# Mutating a nanobody against a SLOG family protein

The target was a SLOG family protein from Bacteroidales.

Target sequence: MTKTEKQLAASFSGHRKERIIKTSDIRQIKLDIIAHITLLSAQGYKVFYNGMANGFDLMAVEAILTVKRYFKDIKLIAVIPFRKQAERYDEADKAIYRDFLKNADEVVLISDNYFKGCFFRRNDYMIKRSDKIIAYWDGELKGGTYYTARQAEQLNIEFINLYKA

Starting nanobody, numbered sequentially along the chain: QVQLAETGGGLVQPGGARTLSCAASESIENFHFTGWYRQAPGKPRELVAEIFRRGGTAYGDSLKGRFTISRDNAANTVNLQMNNLAPEDTALYYCNAPTYEGKKRQEYWGQGTQVTVSS

The predicted pose of the binder on its target:
Amino acid sequence: MTKTEKQLAASFSGHRKERIIKTSDIRQIKLDIIAHITLLSAQGYKVFYNGMANGFDLMAVEAILTVKRYFKDIKLIAVIPFRKQAERYDEADKAIYRDFLKNADEVVLISDNYFKGCFFRRNDYMIKRSDKIIAYWDGELKGGTYYTARQAEQLNIEFINLYKA
Amino acid sequence: QVQLAETGGGLVQPGGARTLSCAASESIENFHFTGWYRQAPGKPRELVAEIFRRGGTAYGDSLKGRFTISRDNAANTVNLQMNNLAPEDTALYYCNAPTYEGKKRQEYWGQGTQVTVSS
Repeated sequence: MTKTEKQLAASFSGHRKERIIKTSDIRQIKLDIIAHITLLSAQGYKVFYNGMANGFDLMAVEAILTVKRYFKDIKLIAVIPFRKQAERYDEADKAIYRDFLKNADEVVLISDNYFKGCFFRRNDYMIKRSDKIIAYWDGELKGGTYYTARQAEQLNIEFINLYKA
Repeated sequence: QVQLAETGGGLVQPGGARTLSCAASESIENFHFTGWYRQAPGKPRELVAEIFRRGGTAYGDSLKGRFTISRDNAANTVNLQMNNLAPEDTALYYCNAPTYEGKKRQEYWGQGTQVTVSS
């Protein structure tokens, strides 16, 4: 692989809103995300993938839009598992979702309709294209973040876990 | 064929502690994942804790804080430290290091080591 053919990329993976709210300071999580996106941007990371799930992913949306104001050359890519992903999000989260889609440089739609495995295919798409993963995983032995952590291990992708016990 | 051997089980009083050891026939650094599992009578086998080759660890929700999985490269073992044991922890404990050949998951199970917590 030549250095002119690939831009460094990162993606996000983390717990859903309900799990994060119970155990953590939301403002500190957002600040930590901003700090890491800023650091990666300074290290030459140009592409950031977001799966748009309710929780850590949407917190990362707010953070990356903030950083993009200052690092205008970073590319934001939304990867949507199915068209109606956000249908059941609350109105505040729907607004964040729509705002990111307006500002994204690219939107990848995995499927028009929900099917079993669409979330898995969305995550696979992002992981295969990422050099690092910024994550929020409390070590639970189930769920999408657990499976992303296992994939990162197998693929030798750095898994930057922002969760602190 | 990879062989895994579990040791460290036995009879324990409630509130007691045990360390289980999983020894492998090849270097444990060859496995992306090594997990401790348990099976209580009449229940399905469940994953209790897992350690990644690169150091990440994961635990069942109810076990976090009581159980600690670790790797000892010098002894070539993956160990499970169990504290504050209760009768509900009584089970046959297995270690497993699944490997993948392409998309195929390959699993190897030993005889396990019994932990019995008196009631």

Every structure and every effect on binding described here came from computation, not experiment.

## Round 1: F52R

Following F52R, predicted binding to the target was sharply reduced. In the starting design, F52 in the binder's CDR2 lay against target residues W137, A149, R150 and E153. With arginine there, the nanobody could not be placed reliably. Replacing a flat, nonpolar ring with a positive charge beside the target's R150 may have both weakened packing and introduced repulsion. The starting design remained the incumbent, the best design so far.

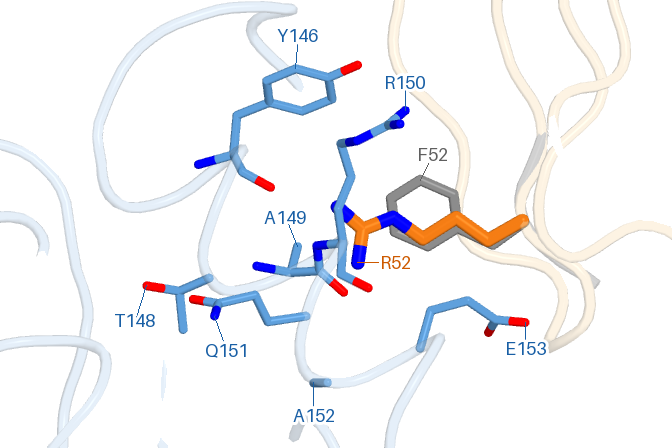
F52R laid onto the earlier pose, with the old side chain gray, the new one orange and target residues, including A149, R150 and E153, blue. Dashes in these pictures mark polar contacts in a single prediction; some don't hold up in repeat predictions, and the text doesn't count them.

## Round 2: R54Y

Here is what R54Y did to this binder: it greatly lowered predicted affinity. R54, in CDR2, had rested on the target's E153 and N156 and hydrogen-bonded to the latter. The variant had no dependable binding geometry, perhaps because a rigid ring could not follow the path of the flexible arginine. R54 stayed.

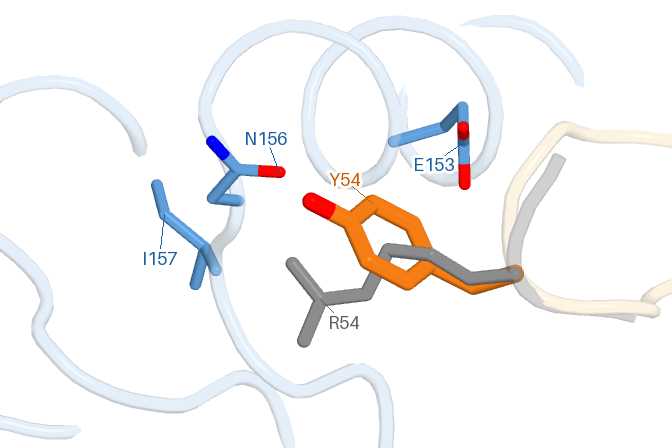
R54Y laid onto the earlier pose, near target residues E153, N156 and I157.

## Round 3: R53H

For the R53H variant, binding was predicted to deteriorate severely. CDR2 residue R53 had held the target's E153 through a salt bridge and a hydrogen bond from its own backbone. Histidine is shorter and usually neutral, so it was probably a poor partner for that glutamate. No convincing complex emerged, and the mutation was dropped.

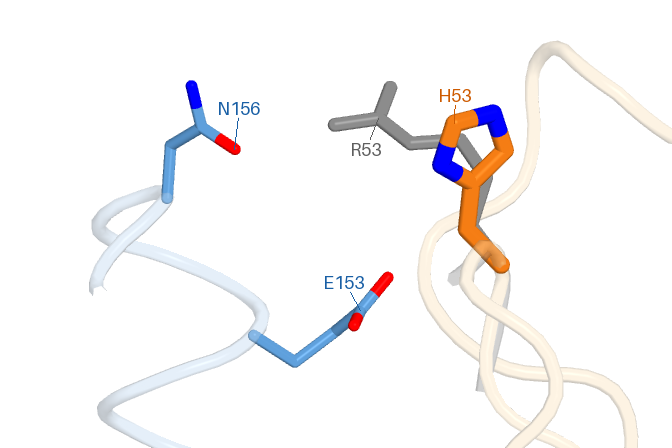
R53H beside target residues E153 and N156.

## Round 4: F33I

Next to the incumbent, the F33I variant was expected to bind far worse. F33, in CDR1, had covered R150, E153 and Q154 on a target helix. Isoleucine is also hydrophobic, but its short, branched shape may not have spanned that surface. The variant's placement was too uncertain to confirm this, and F33 was retained.

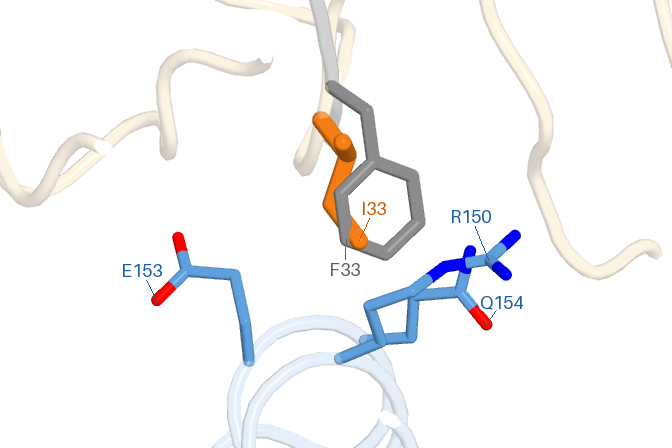
F33I beside target residues R150, E153 and Q154.

## Round 5: G56L

With the incumbent as the baseline, G56L raised predicted affinity for the target. Glycine at this CDR2 position had made no lasting contact, whereas leucine reached the target's F159. Elsewhere, the binder's H32 lost packing and a hydrogen bond with the target's E153, and the binder's R53 lost its salt bridge. Burying a nonpolar side chain against an aromatic ring apparently outweighed those losses, and the variant became the incumbent.

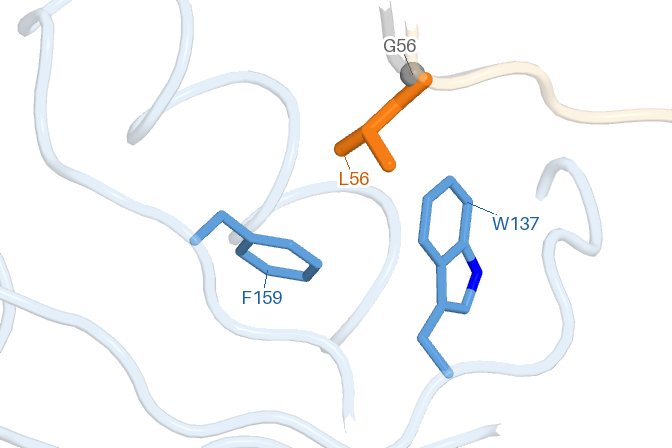
G56L with target residues W137 and F159.

## Round 6: R54Q

The R54Q variant was predicted to bind more strongly. Where arginine had engaged the target's E153 and N156, glutamine hydrogen-bonded to E153 through both its backbone and its side chain, and also to the target backbone at I157 and F159. An amide can both donate and accept hydrogen bonds, which plausibly suited this stretch of main chain.

The binder's H32 also regained packing and hydrogen bonding with E153, while the binder's R53 lost its backbone bond to that glutamate. R54Q joined G56L in the incumbent.

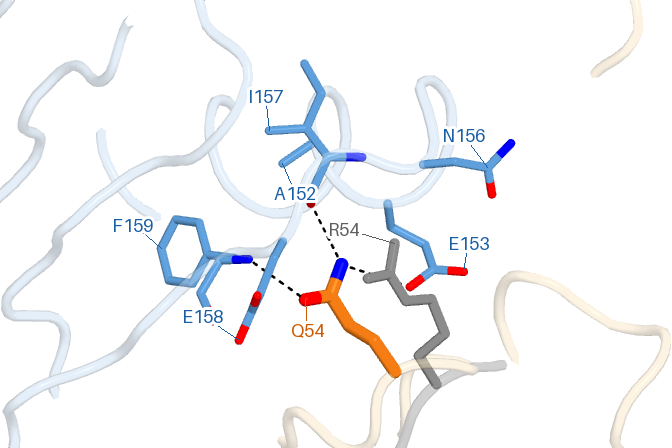
R54Q with target residues E153, N156, I157 and F159.

## Round 7: E29S

Following E29S, computed binding was essentially unaltered. Neither glutamate nor serine at this CDR1 position touched the target consistently, which probably explained why removing the charge mattered so little. The incumbent kept E29.

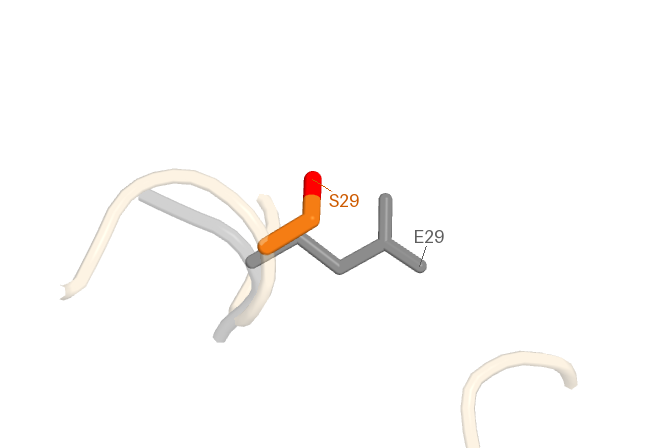
E29S, with no target residue near enough to be drawn.

## Round 8: H32N

What H32N did was lower predicted affinity steeply. H32, in CDR1, had hydrogen-bonded to the backbone and side chain of the target's E153 and leaned on E153 and Q154. Asparagine kept the backbone bond and the E153 packing but lost the rest, suggesting that it was too small to replace the ring.

Elsewhere, the variant lacked the incumbent's salt bridge from binder R53 to E153 and its backbone bond from binder Y59 to target L141. The binder's R105 also came near the target's R150, a like charge. H32 stayed.

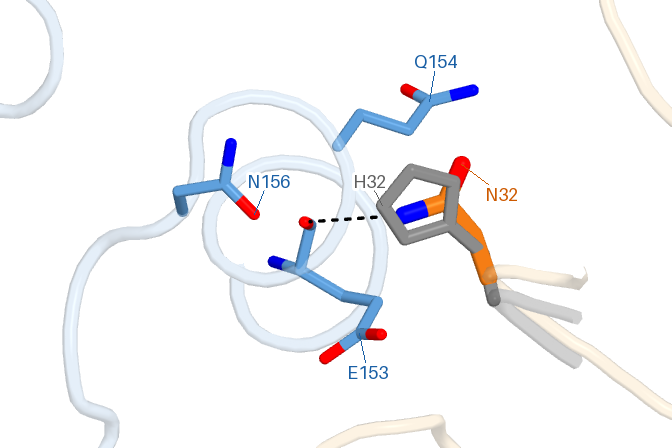
H32N beside target residues E153, Q154 and N156.

## Round 9: F33Y

For the F33Y variant, modelled binding deteriorated badly. Tyrosine preserved the phenylalanine's packing against the target's R150, E153 and Q154 and even added a hydrogen bond to Q154, so the contacts did not explain the result. One possibility is that stripping water from the hydroxyl cost more than the new bond returned. The mutation was discarded.

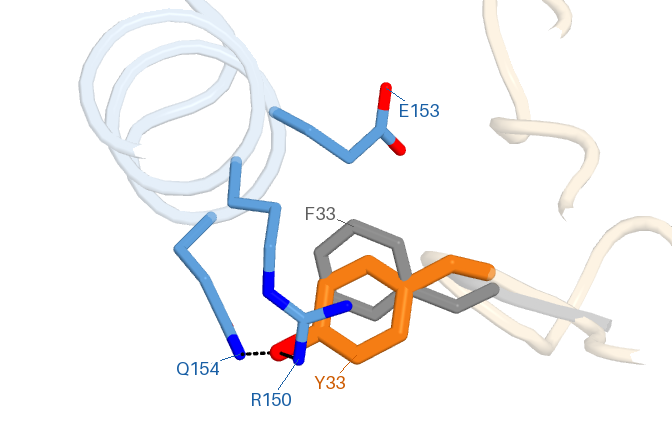
F33Y with target residues R150, E153 and Q154.

## Round 10: Q54W

Compared with the incumbent, the Q54W variant was predicted to bind much worse. The mutation removed the amide that had bonded to the target's E153 and to its backbone at I157 and F159, and no trustworthy bound arrangement remained. Together with the earlier tyrosine, this suggested that the position had little tolerance for bulky rings. Q54 was kept.

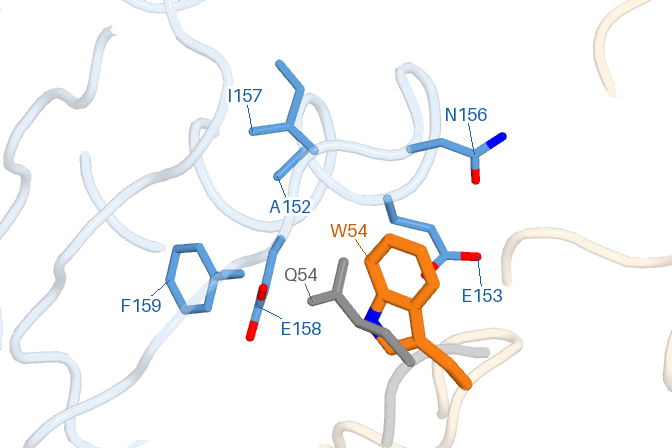
Q54W with target residues E153, N156, I157 and F159.

## Round 11: F33W

Relative to the incumbent, F33W lowered computed affinity. Like phenylalanine, tryptophan covered the target's R150, E153 and Q154. The binder's E50 and F52 gained packing on target Y146, as did its Q54 on target E153. However, E153 lost a hydrogen bond from binder H32 and the salt bridge from binder R53, and binder Y59 lost its backbone bond to target L141. The larger ring may have shifted the interface at the expense of these polar links. The incumbent stood.

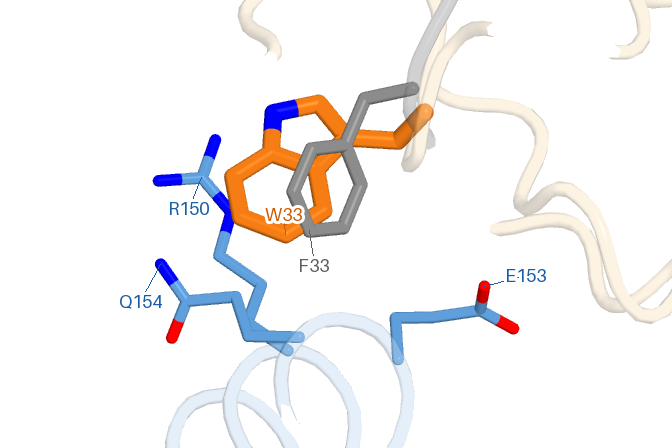
F33W with target residues R150, E153 and Q154.

## Round 12: L56F

The L56F variant was expected to bind less strongly. In the incumbent, L56 touched the target's W137 and F159, and phenylalanine extended this to N161. The binder's Y100, in CDR3, also gained packing and a hydrogen bond with target Q154.

Against that, binder Q54 lost its bonds to the target backbone at I157 and F159, and binder R105 approached the similarly charged target R150. The added bulk may have dislodged the nearby glutamine, so that broader packing came at too high a price. L56 stayed.

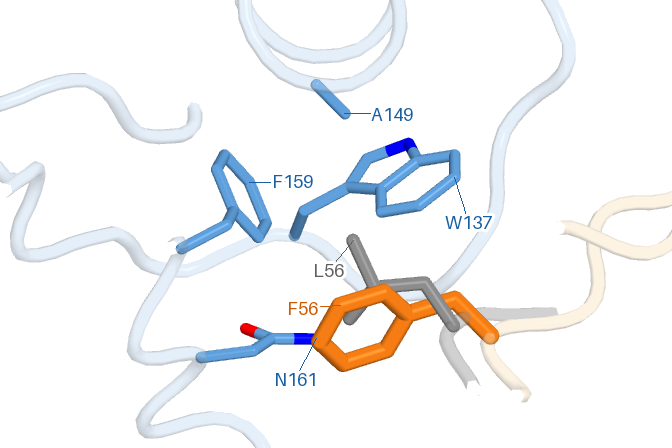
L56F with target residues W137, A149, F159 and N161.

## Round 13: F33D

Following F33D, predicted binding was greatly reduced. Aspartate formed a salt bridge with the target's R150 and a backbone hydrogen bond to its E153, but gave up the ring's packing on R150 and Q154 and put a negative charge beside E153.

Binder H32 lost a hydrogen bond to that glutamate. Binder R53 gained a backbone bond to it but lost both the salt bridge and a hydrogen bond to target N156. In CDR3, Y100 reached target Q154, while R105 neared the positive R150. Repulsion and lost contacts probably outweighed the new ion pair, and F33 was retained.

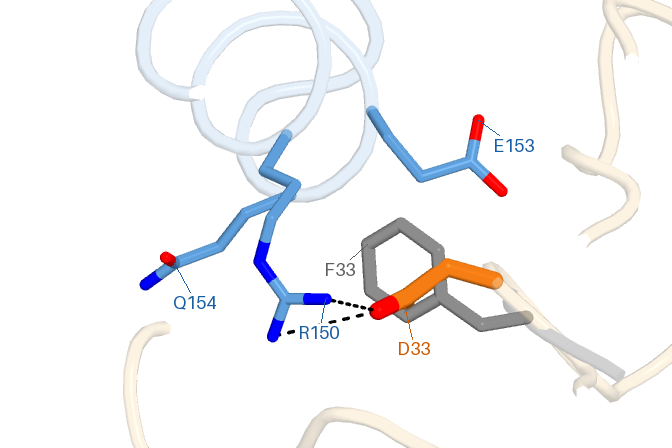
F33D with target residues R150, E153 and Q154.

## Round 14: F52I

The effect of F52I on this binder was a large drop in predicted affinity. Phenylalanine had nestled among the target's W137, A149, R150 and E153, whereas the isoleucine variant could not be positioned with any certainty. Hydrophobicity alone seemed insufficient without the ring's reach and flat face. The incumbent was unchanged.

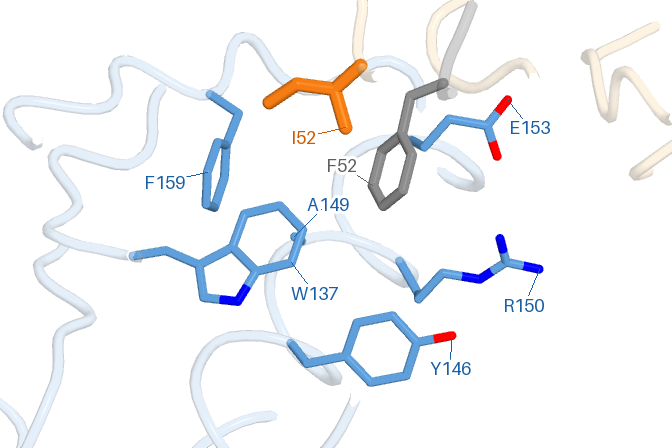
F52I among target residues including W137, A149, R150 and E153.

## Round 15: F52H

For the F52H variant, binding was predicted to weaken drastically, and the bound geometry was again unresolved. Histidine kept a flat ring, but a smaller and more polar one, probably ill suited to the surface that F52 had covered between the target's W137 and its helix. The mutation was not carried forward.

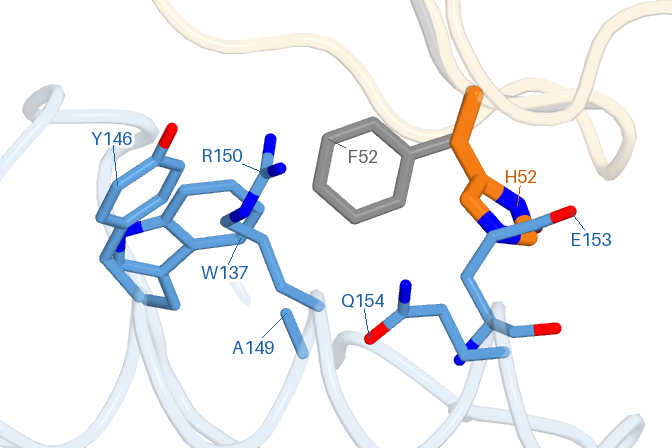
F52H laid onto the earlier pose, near target residues including W137, A149, R150 and E153.

## The final design: G56L and R54Q

The best design overall carried G56L and R54Q. It was predicted to bind far better than the starting nanobody, and its interface was modelled with confidence.

Final sequence: QVQLAETGGGLVQPGGARTLSCAASESIENFHFTGWYRQAPGKPRELVAEIFRQGLTAYGDSLKGRFTISRDNAANTVNLQMNNLAPEDTALYYCNAPTYEGKKRQEYWGQGTQVTVSS

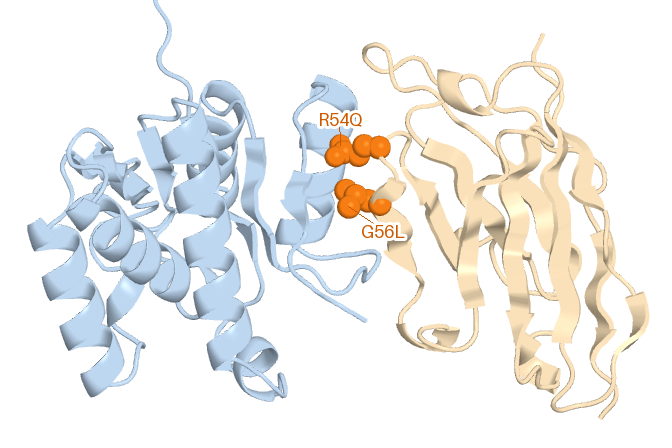
The final complex, with the target pale blue, the binder pale orange and the side chains changed by G56L and R54Q as orange spheres.

## What this target wants from a binder

The predictions favored phenylalanine at binder positions 33 and 52, lying against the target helix around R150 and E153. They also favored polar partners around E153: histidine at 32, arginine at 53 and glutamine at 54, whose amide reached the target backbone at I157 and F159. At 56, a medium-sized aliphatic side chain, leucine, suited the target's W137 and F159.

Other modelled contacts were never tested by mutation. Binder E50 bonded to target Y146 and R150, while binder L47, A58 and Y59 held the target loop around L141.

The predictions argued against branched, more polar, charged or larger replacements at 33, against arginine, isoleucine or histidine at 52, and against aromatic rings in place of Q54 or L56. Asparagine at 32 and histidine at 53 also fared poorly. Added contacts were no guarantee of better predicted binding, so each is best weighed against the bonds lost around it.